Interviewer: How does a nanobody grip a surface where greasy methionine and leucine side chains sit among charged ones? The target is the glutaredoxin-like protein NrdH from Nocardia: MTAPKITVYGKPACPGCAMTTKRLDALGVPYTYRDITTDPAAYDTVRMLGYQAVPVVVAGDIHFGGGFRNNELKQLASTFHTAPDITALERAAEKYLMGEDAA

The starting nanobody reads: EVQLVESGGGLVQPGGSLRLSCAASGRTSGILYMGWFRQAPGKGRELVASINWDGSSTYYPDSVEGRFTISRDNAKRMVYLQMNSLRAEDTAVYYCAALVLTPSQELTLYWGQGTQVTVSS

Computed backbone of the complex, before any changes:
Amino acid sequence: MTAPKITVYGKPACPGCAMTTKRLDALGVPYTYRDITTDPAAYDTVRMLGYQAVPVVVAGDIHFGGGFRNNELKQLASTFHTAPDITALERAAEKYLMGEDAA
Amino acid sequence: EVQLVESGGGLVQPGGSLRLSCAASGRTSGILYMGWFRQAPGKGRELVASINWDGSSTYYPDSVEGRFTISRDNAKRMVYLQMNSLRAEDTAVYYCAALVLTPSQELTLYWGQGTQVTVSS
Repeated sequence: MTAPKITVYGKPACPGCAMTTKRLDALGVPYTYRDITTDPAAYDTVRMLGYQAVPVVVAGDIHFGGGFRNNELKQLASTFHTAPDITALERAAEKYLMGEDAA
Repeated sequence: EVQLVESGGGLVQPGGSLRLSCAASGRTSGILYMGWFRQAPGKGRELVASINWDGSSTYYPDSVEGRFTISRDNAKRMVYLQMNSLRAEDTAVYYCAALVLTPSQELTLYWGQGTQVTVSS
């Protein structure tokens, strides 16, 4: 089975996008980043998947987003057999989500 | 490779109806979503409907909700857009699109050539 390519769709000045990429980096999960403000195909893809806000993460036929999704990111990392302890980042992410992040 | 061919565009009066069809051919086994976009003169391309592979999830923006209905026939590899209560602002080129997961696990967007819809008295 070929591991899925992971793409993060985001935009500038997007705290949820920054948290998402930092979380993936900490989990050792490689990804391609696409900026929906400069890449019309990326924008169209995000809309076609039914999202109105970034970040959006796509891994094969699995996708999630509309904001920072800490639990889904952890589940994605377990698929790559990598689950480093990032408890401090998790606490920061939870506080960020309680700040009601929206695109 | 996926090829998409739209049909059903034309001239219709305000309040009228039109049904667009999109036939998909080629390597269609990886299609995860099909949808319709439109582009009016001087405006960007916008999504007006999408449907996932088994038809269990559909999406419409507010501008067409309640007036447009997307549907699919998987056996014929067809997608349809039923457009009712048409208005002048619905005038645009309508494009069929397919979001395809390739064997290399890449998500790729394919487009048809477009079909003109004109709503005018």

Designer: It needs to cover the greasy parts while leaving nearby polar groups with partners or water. Here that means a helix bearing the target's Asp44, Met48 and Leu49, plus neighbouring strands and loops. All structures and binding outcomes here are computed by structure prediction, not measured. Numbering runs sequentially along each chain, without an antibody scheme.

Interviewer: The starting design is our incumbent until something beats it. Its CDR3 Glu106 forms a salt bridge with the target's Lys5. What is the predicted effect of E106D?

Designer: Negative. The model cannot place the variant reliably. Aspartate keeps the charge, but its shorter reach may matter in this setting.

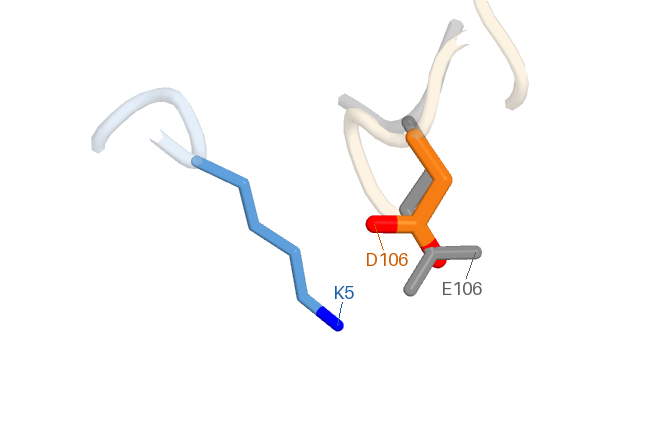
E106D overlaid on the incumbent's pose near the target's Lys5, with the old side chain gray, the new one orange and target residues blue. The close-ups each come from a single predicted structure, whose polar contacts are dashed; the text counts only contacts that most of the models share.

Interviewer: Next come Y33H and G35L in CDR1. Tyr33 rests on the target's Met48 and Leu49 and hydrogen-bonds to its His63, while Gly35 grazes Met48. What is the impact?

Designer: Predicted binding strength decreases, and the pose is uncertain. Histidine may cover less greasy surface, or leucine may crowd Met48; the swaps can't be separated.

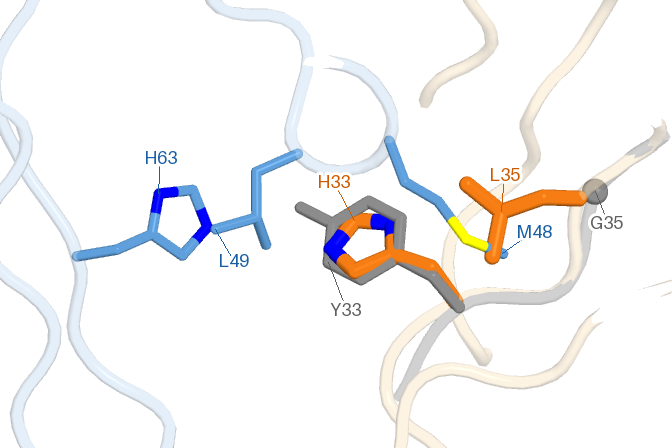
Y33H and G35L on the incumbent's pose, with the target's Met48, Leu49 and His63.

Interviewer: Can E106V, replacing that partner of the target's Lys5, out-bind the incumbent?

Designer: No, it is predicted to fall short, with no dependable pose. Valine is short and uncharged, so it cannot form the salt bridge.

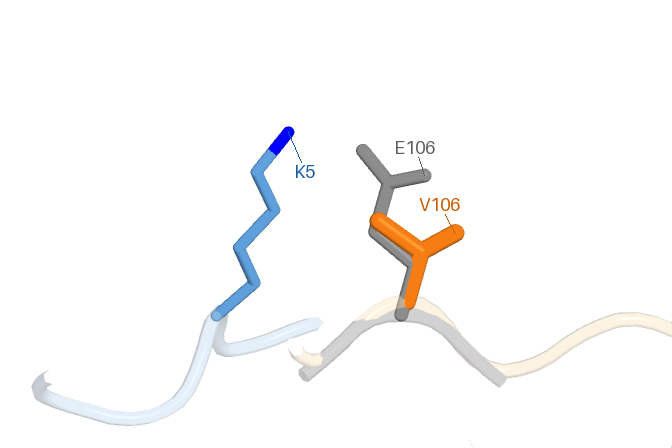
E106V on the incumbent's pose, beside the target's Lys5.

Interviewer: The binder's Gly35 brushes the target's Met48, and CDR3 Ala97 sits against it. Do G35P and A97S together weaken or strengthen the association?

Designer: They weaken it, by prediction, and leave the docking unclear. Proline may disturb the strand, while serine brings a hydroxyl to a greasy contact.

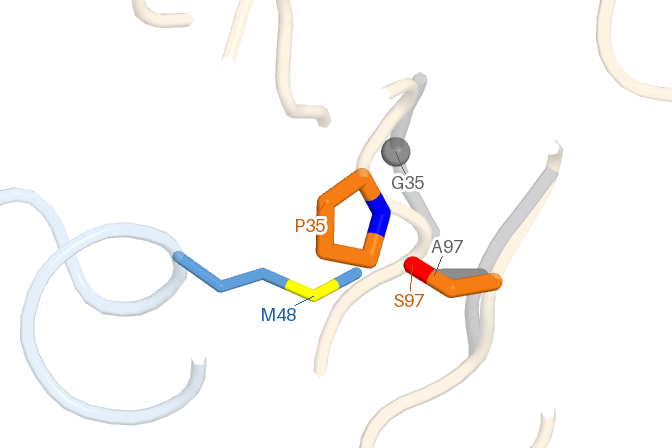
G35P and A97S on the incumbent's pose, around the target's Met48.

Interviewer: CDR3 Leu101 lies against the target's Gly60 and Asp61. Assume L101Y is introduced. Is binding predicted to drop?

Designer: Yes, it is. No reliable pose emerges, though the ring may be too bulky beside that loop.

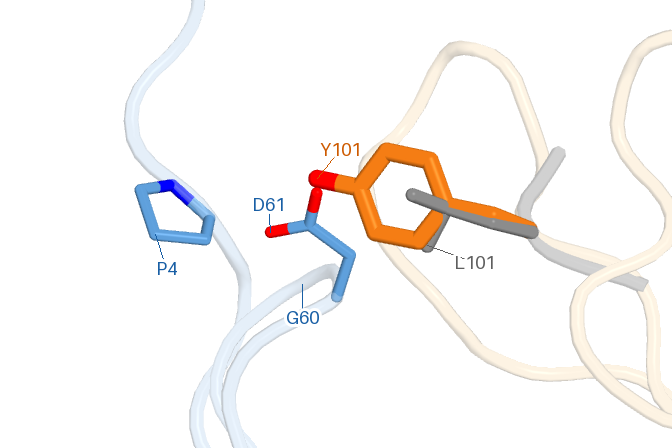
L101Y on the incumbent's pose, with the target's Pro4, Gly60 and Asp61.

Interviewer: CDR2 Tyr59 hydrogen-bonds to the target's Gln52. What is the effect of Y59W?

Designer: Negative, in the prediction, and the placement is doubtful. The larger indole may fit poorly where a single ring sits.

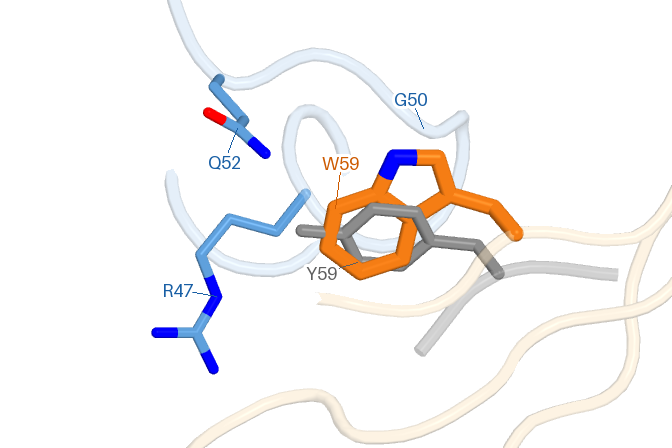
Y59W near the target's Arg47, Gly50 and Gln52.

Interviewer: CDR2 Ser50 hydrogen-bonds to the backbone of the target's Met48, and CDR3 Gln105 touches its Pro4. What do S50W and Q105Y do?

Designer: Predicted binding strength decreases sharply, with no trustworthy pose. Tryptophan probably cannot fit where serine approaches the backbone, though Tyr105 may share the blame.

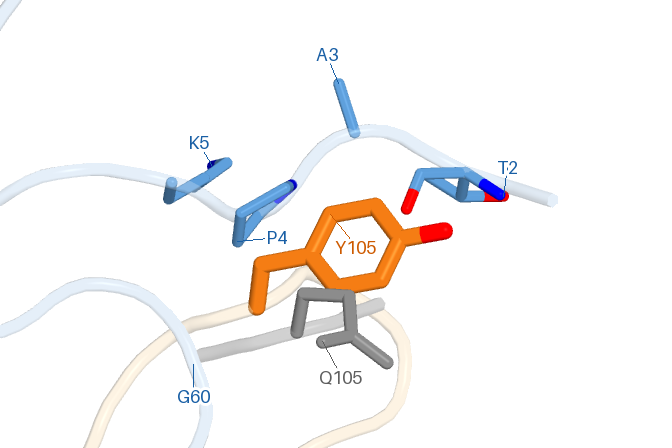
Q105Y on the incumbent's pose, with the target's Thr2 through Lys5 and Gly60.

Interviewer: CDR3 Leu99 nestles against the target's Thr45, Met48 and Leu49. Can L99F beat the incumbent?

Designer: No, it is predicted to fall far short, and it finds no settled pose. Phenylalanine is also hydrophobic, so shape likely matters: a flat ring is a poor copy of branched leucine.

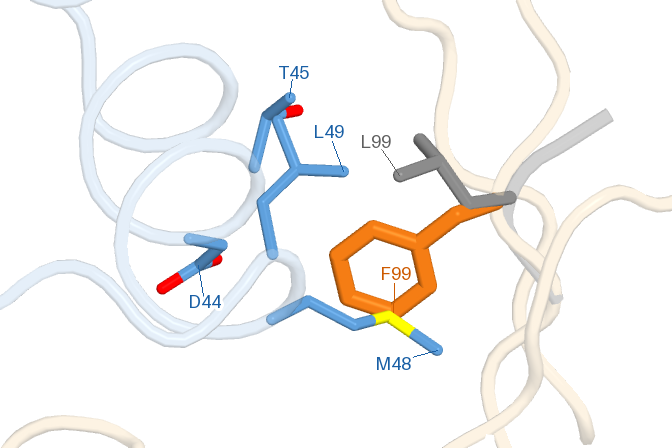
L99F on the incumbent's pose, with the target's Asp44, Thr45, Met48 and Leu49.

Interviewer: G35E and L99P change the binder's glycine skimming Met48 and its leucine against that same target helix. Weaker or stronger?

Designer: Much weaker, as modelled, with the docking unresolved. Glutamate could bury a charge, and proline could sacrifice leucine's fit and bend CDR3.

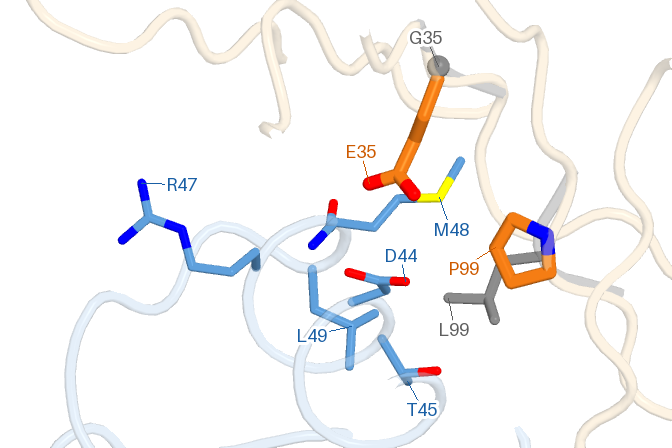
L99P and G35E on the incumbent's pose, with the target's Asp44, Thr45 and Arg47 through Leu49.

Interviewer: Assume Y33V and L107Y. Tyr33 contacts the target's Met48, Leu49 and His63, and CDR3 Leu107 meets its Val58. Is a drop expected?

Designer: Yes, a drop is predicted, and the pose is unreliable. Valine lacks the ring and hydroxyl, while Tyr107 may crowd the target's strand. Either could be responsible.

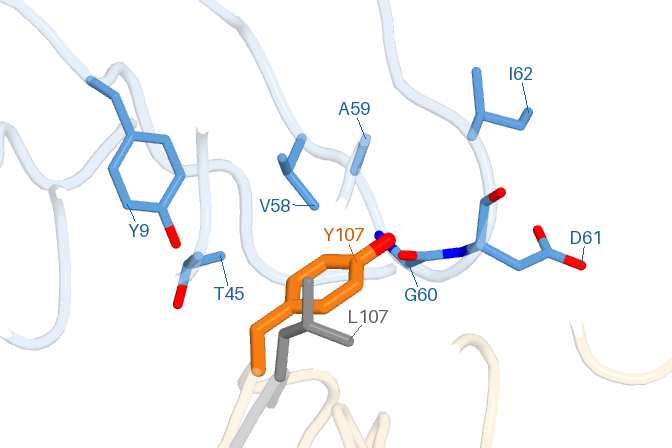
L107Y on the incumbent's pose, with the target's Tyr9, Thr45 and Val58 through Ile62.

Interviewer: CDR1 Leu32 touches the target's Asp61, and Leu99 sits on its helix. Your word for L32F with L99Y?

Designer: Negative, and heavily so in the prediction, with no convincing pose. That fits the trouble with a ring at 99, and says little about Phe32.

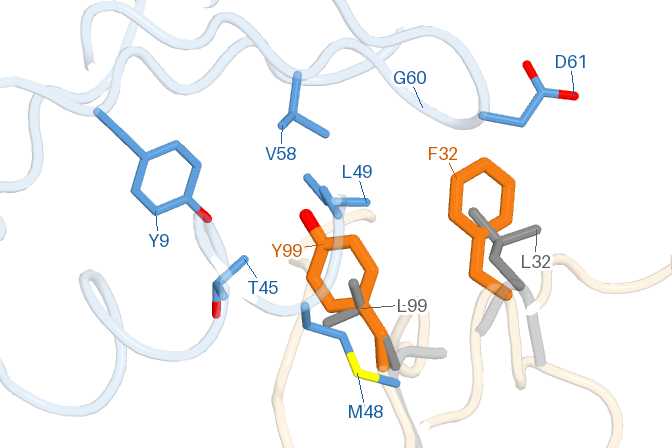
L99Y and L32F with the target's Tyr9, Thr45, Met48, Leu49, Val58, Gly60 and Asp61.

Interviewer: CDR3 Leu109 leans on the target's Asp44. What is the impact of L109Y?

Designer: Computed binding strength decreases. The placement is uncertain, but tyrosine may be too long to lie against the helix.

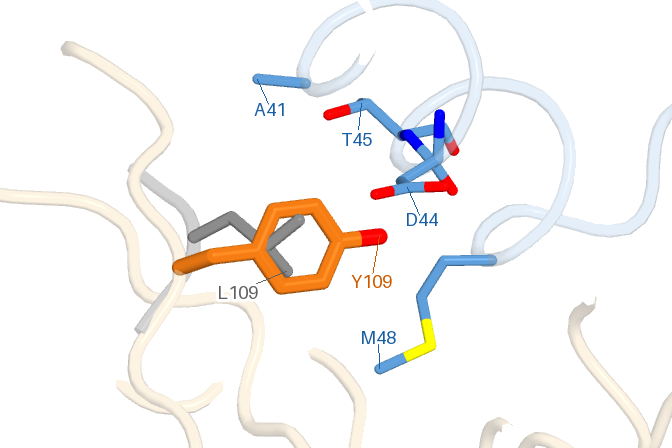
L109Y beside the target's Ala41, Asp44, Thr45 and Met48.

Interviewer: Now T108E and L109I. CDR3 Thr108 has no lasting target contact, and Leu109 meets Asp44. Can this design out-bind the incumbent?

Designer: Yes, it is predicted to, and it becomes the incumbent with both swaps. Ile109 reaches the target's Asp44, Thr45 and Met48, while Glu108 makes no steady contact. The binder's Leu47 and Ser50 also settle against Met48, and its Tyr59 against Gly50. Isoleucine's earlier branch may suit the helix, but an indirect contribution from Glu108 remains possible.

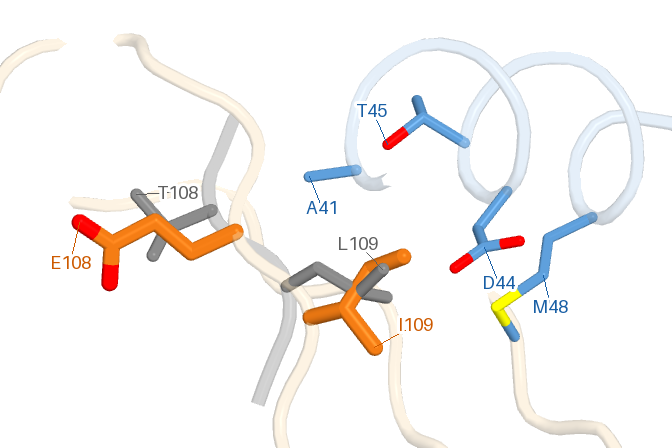
L109I and T108E with the target's Ala41, Asp44, Thr45 and Met48.

Interviewer: In this incumbent, Tyr59 hydrogen-bonds to the target's Arg47 and lies over its Gly50 and Gln52. Does Y59F weaken or strengthen the association?

Designer: It strengthens it, by prediction, and is carried forward. Phe59 loses the hydrogen bond but stays against Gly50 and Gln52. Given the tryptophan result, a single ring seems to be what counts. The hydroxyl may not repay the cost of shedding water.

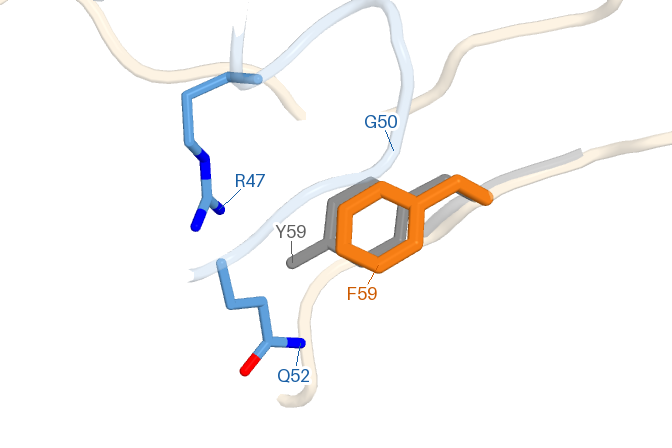
Y59F with the target's Arg47, Gly50 and Gln52.

Interviewer: Leu101 now touches the target's Gly60, and Glu106 touches its Lys5 without a salt bridge. Assume L101Q and E106D. Is binding predicted to drop?

Designer: No, it is predicted to rise, and both swaps stay. Gln101 hydrogen-bonds to Gly60's backbone, and Asp106 forms a salt bridge with Lys5. The binder's Gln105 gains contact with Pro4 and Lys5, including a hydrogen bond to the lysine's backbone, while its Leu32 leaves Asp61. E106D alone hurt the starting design, so its value seems to depend on its surroundings, and neither swap gets sole credit.

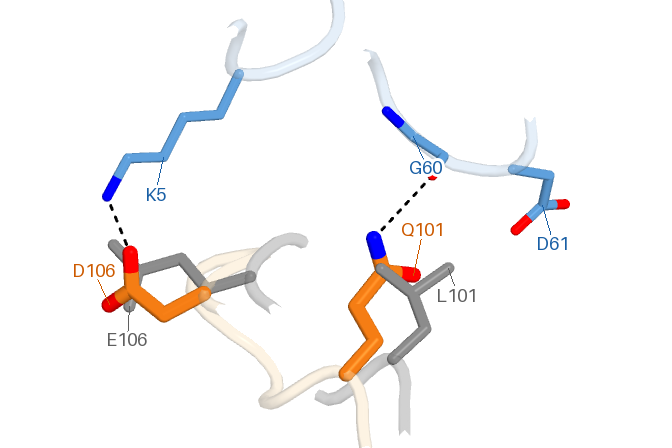
L101Q and E106D with the target's Lys5, Gly60 and Asp61.

Interviewer: CDR2 Ser56 makes no regular contact with the target. S56G?

Designer: Positive, as computed, so this is the new incumbent. Gly56 has no steady contact either, so the interface doesn't explain it. Glycine might ease the CDR2 turn.

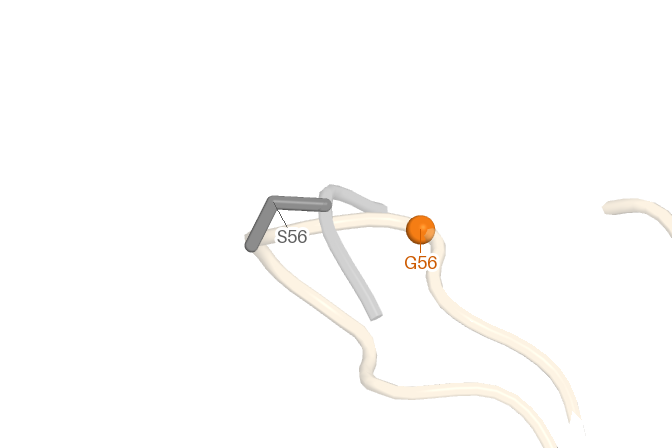
S56G, with no target residue near enough to draw.

Interviewer: Ser50 touches the target's Met48 and hydrogen-bonds to its backbone, and Ala97 also touches Met48. What is the impact of S50D with A97G?

Designer: Predicted binding strength decreases greatly. Asp50 still touches Met48 but loses the hydrogen bond, and Gly97 only grazes it. A carboxylate cannot donate to a backbone carbonyl, and glycine removes a methyl contact, so both may contribute.

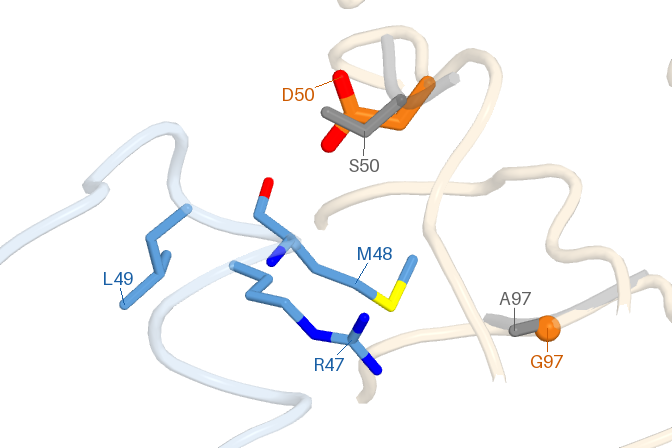
S50D and A97G with the target's Arg47, Met48 and Leu49.

Interviewer: Gln101 bonds to the backbone of the target's Gly60. Gln105 lies against Pro4 and Lys5 and bonds to the latter's backbone. Can Q101L with Q105G out-bind the incumbent?

Designer: No, it roughly ties in the prediction, so the incumbent stays. Leu101 rests against Gly60, Gly105 hardly reaches Lys5, and the binder's Leu32 regains Asp61. Those hydrogen bonds appear dispensable, or the regained contact offsets their loss.

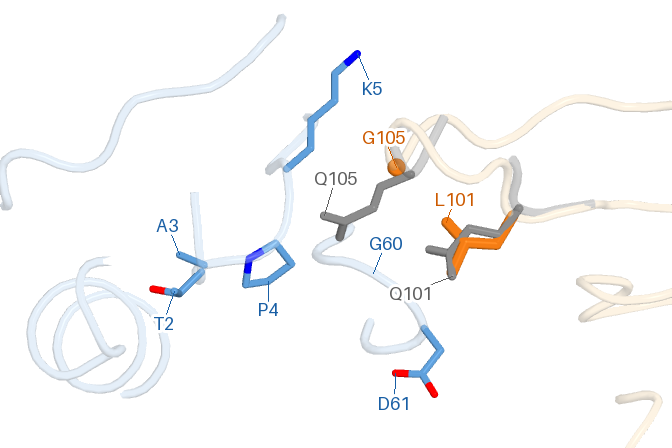
Q105G and Q101L with the target's Thr2 through Lys5, Gly60 and Asp61.

Interviewer: Does S50I, replacing the serine bonded to the backbone of the target's Met48, weaken or strengthen the association?

Designer: It weakens it severely, by prediction, leaving no credible pose. Isoleucine adds bulk and removes the hydroxyl. With the tryptophan and aspartate designs, this suggests a need for a small hydrogen-bond donor.

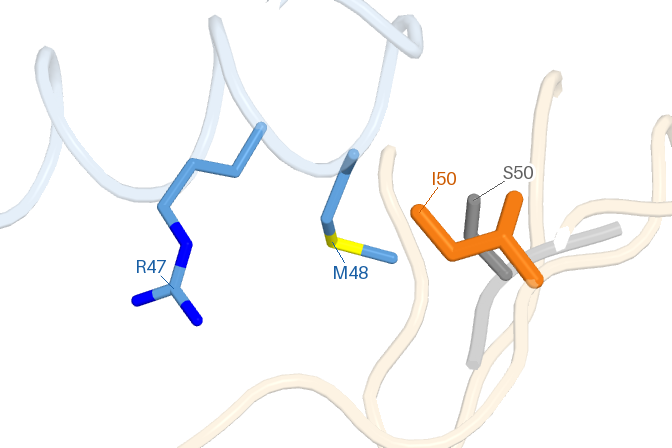
S50I beside the target's Arg47 and Met48.

Interviewer: Which design is best overall?

Designer: The one carrying S56G, Y59F, L101Q, E106D, T108E and L109I. It is predicted to bind far better than the start, with a confidently modelled interface: EVQLVESGGGLVQPGGSLRLSCAASGRTSGILYMGWFRQAPGKGRELVASINWDGGSTFYPDSVEGRFTISRDNAKRMVYLQMNSLRAEDTAVYYCAALVQTPSQDLEIYWGQGTQVTVSS

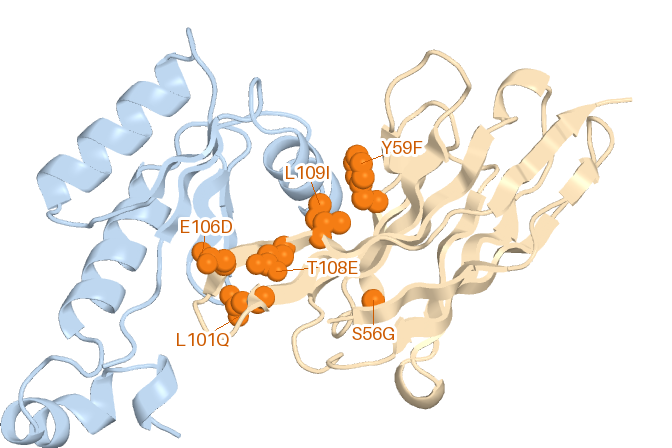
The final complex, with the target pale blue, the binder pale orange and side chains that differ from the start as orange spheres.

Interviewer: So what does this target want from a binder?

Designer: The predictions favor a close fit around its Met48, supplied by the binder's Tyr33, Phe37, Ala97, Leu99 and Ile109, with Ser50 bonding to the backbone. Leucine at 99 and serine at 50 have the clearest support, since single swaps at each bring large predicted losses. Tyr33 and Ala97 change only alongside other residues, so their individual importance is less certain.

Around that core, the favored design puts a plain aromatic ring at 59 over the target's Gly50 and Gln52, leucine at 107 against Val58, and an acid at 106 facing Lys5. The framework's Arg45 pairs with the target's Asp44, though no swap tests it. The glutamines at 101 and 105 look negotiable, and glycine is favored at 56, away from the target.

The predictions argue against aromatic rings at 99, 101 and 109, tryptophan at 59, and bulk or charge at 50. Every design that replaces Gly35 also fares worse, always with a second swap present. On this surface, modest changes of shape are favored over larger side chains.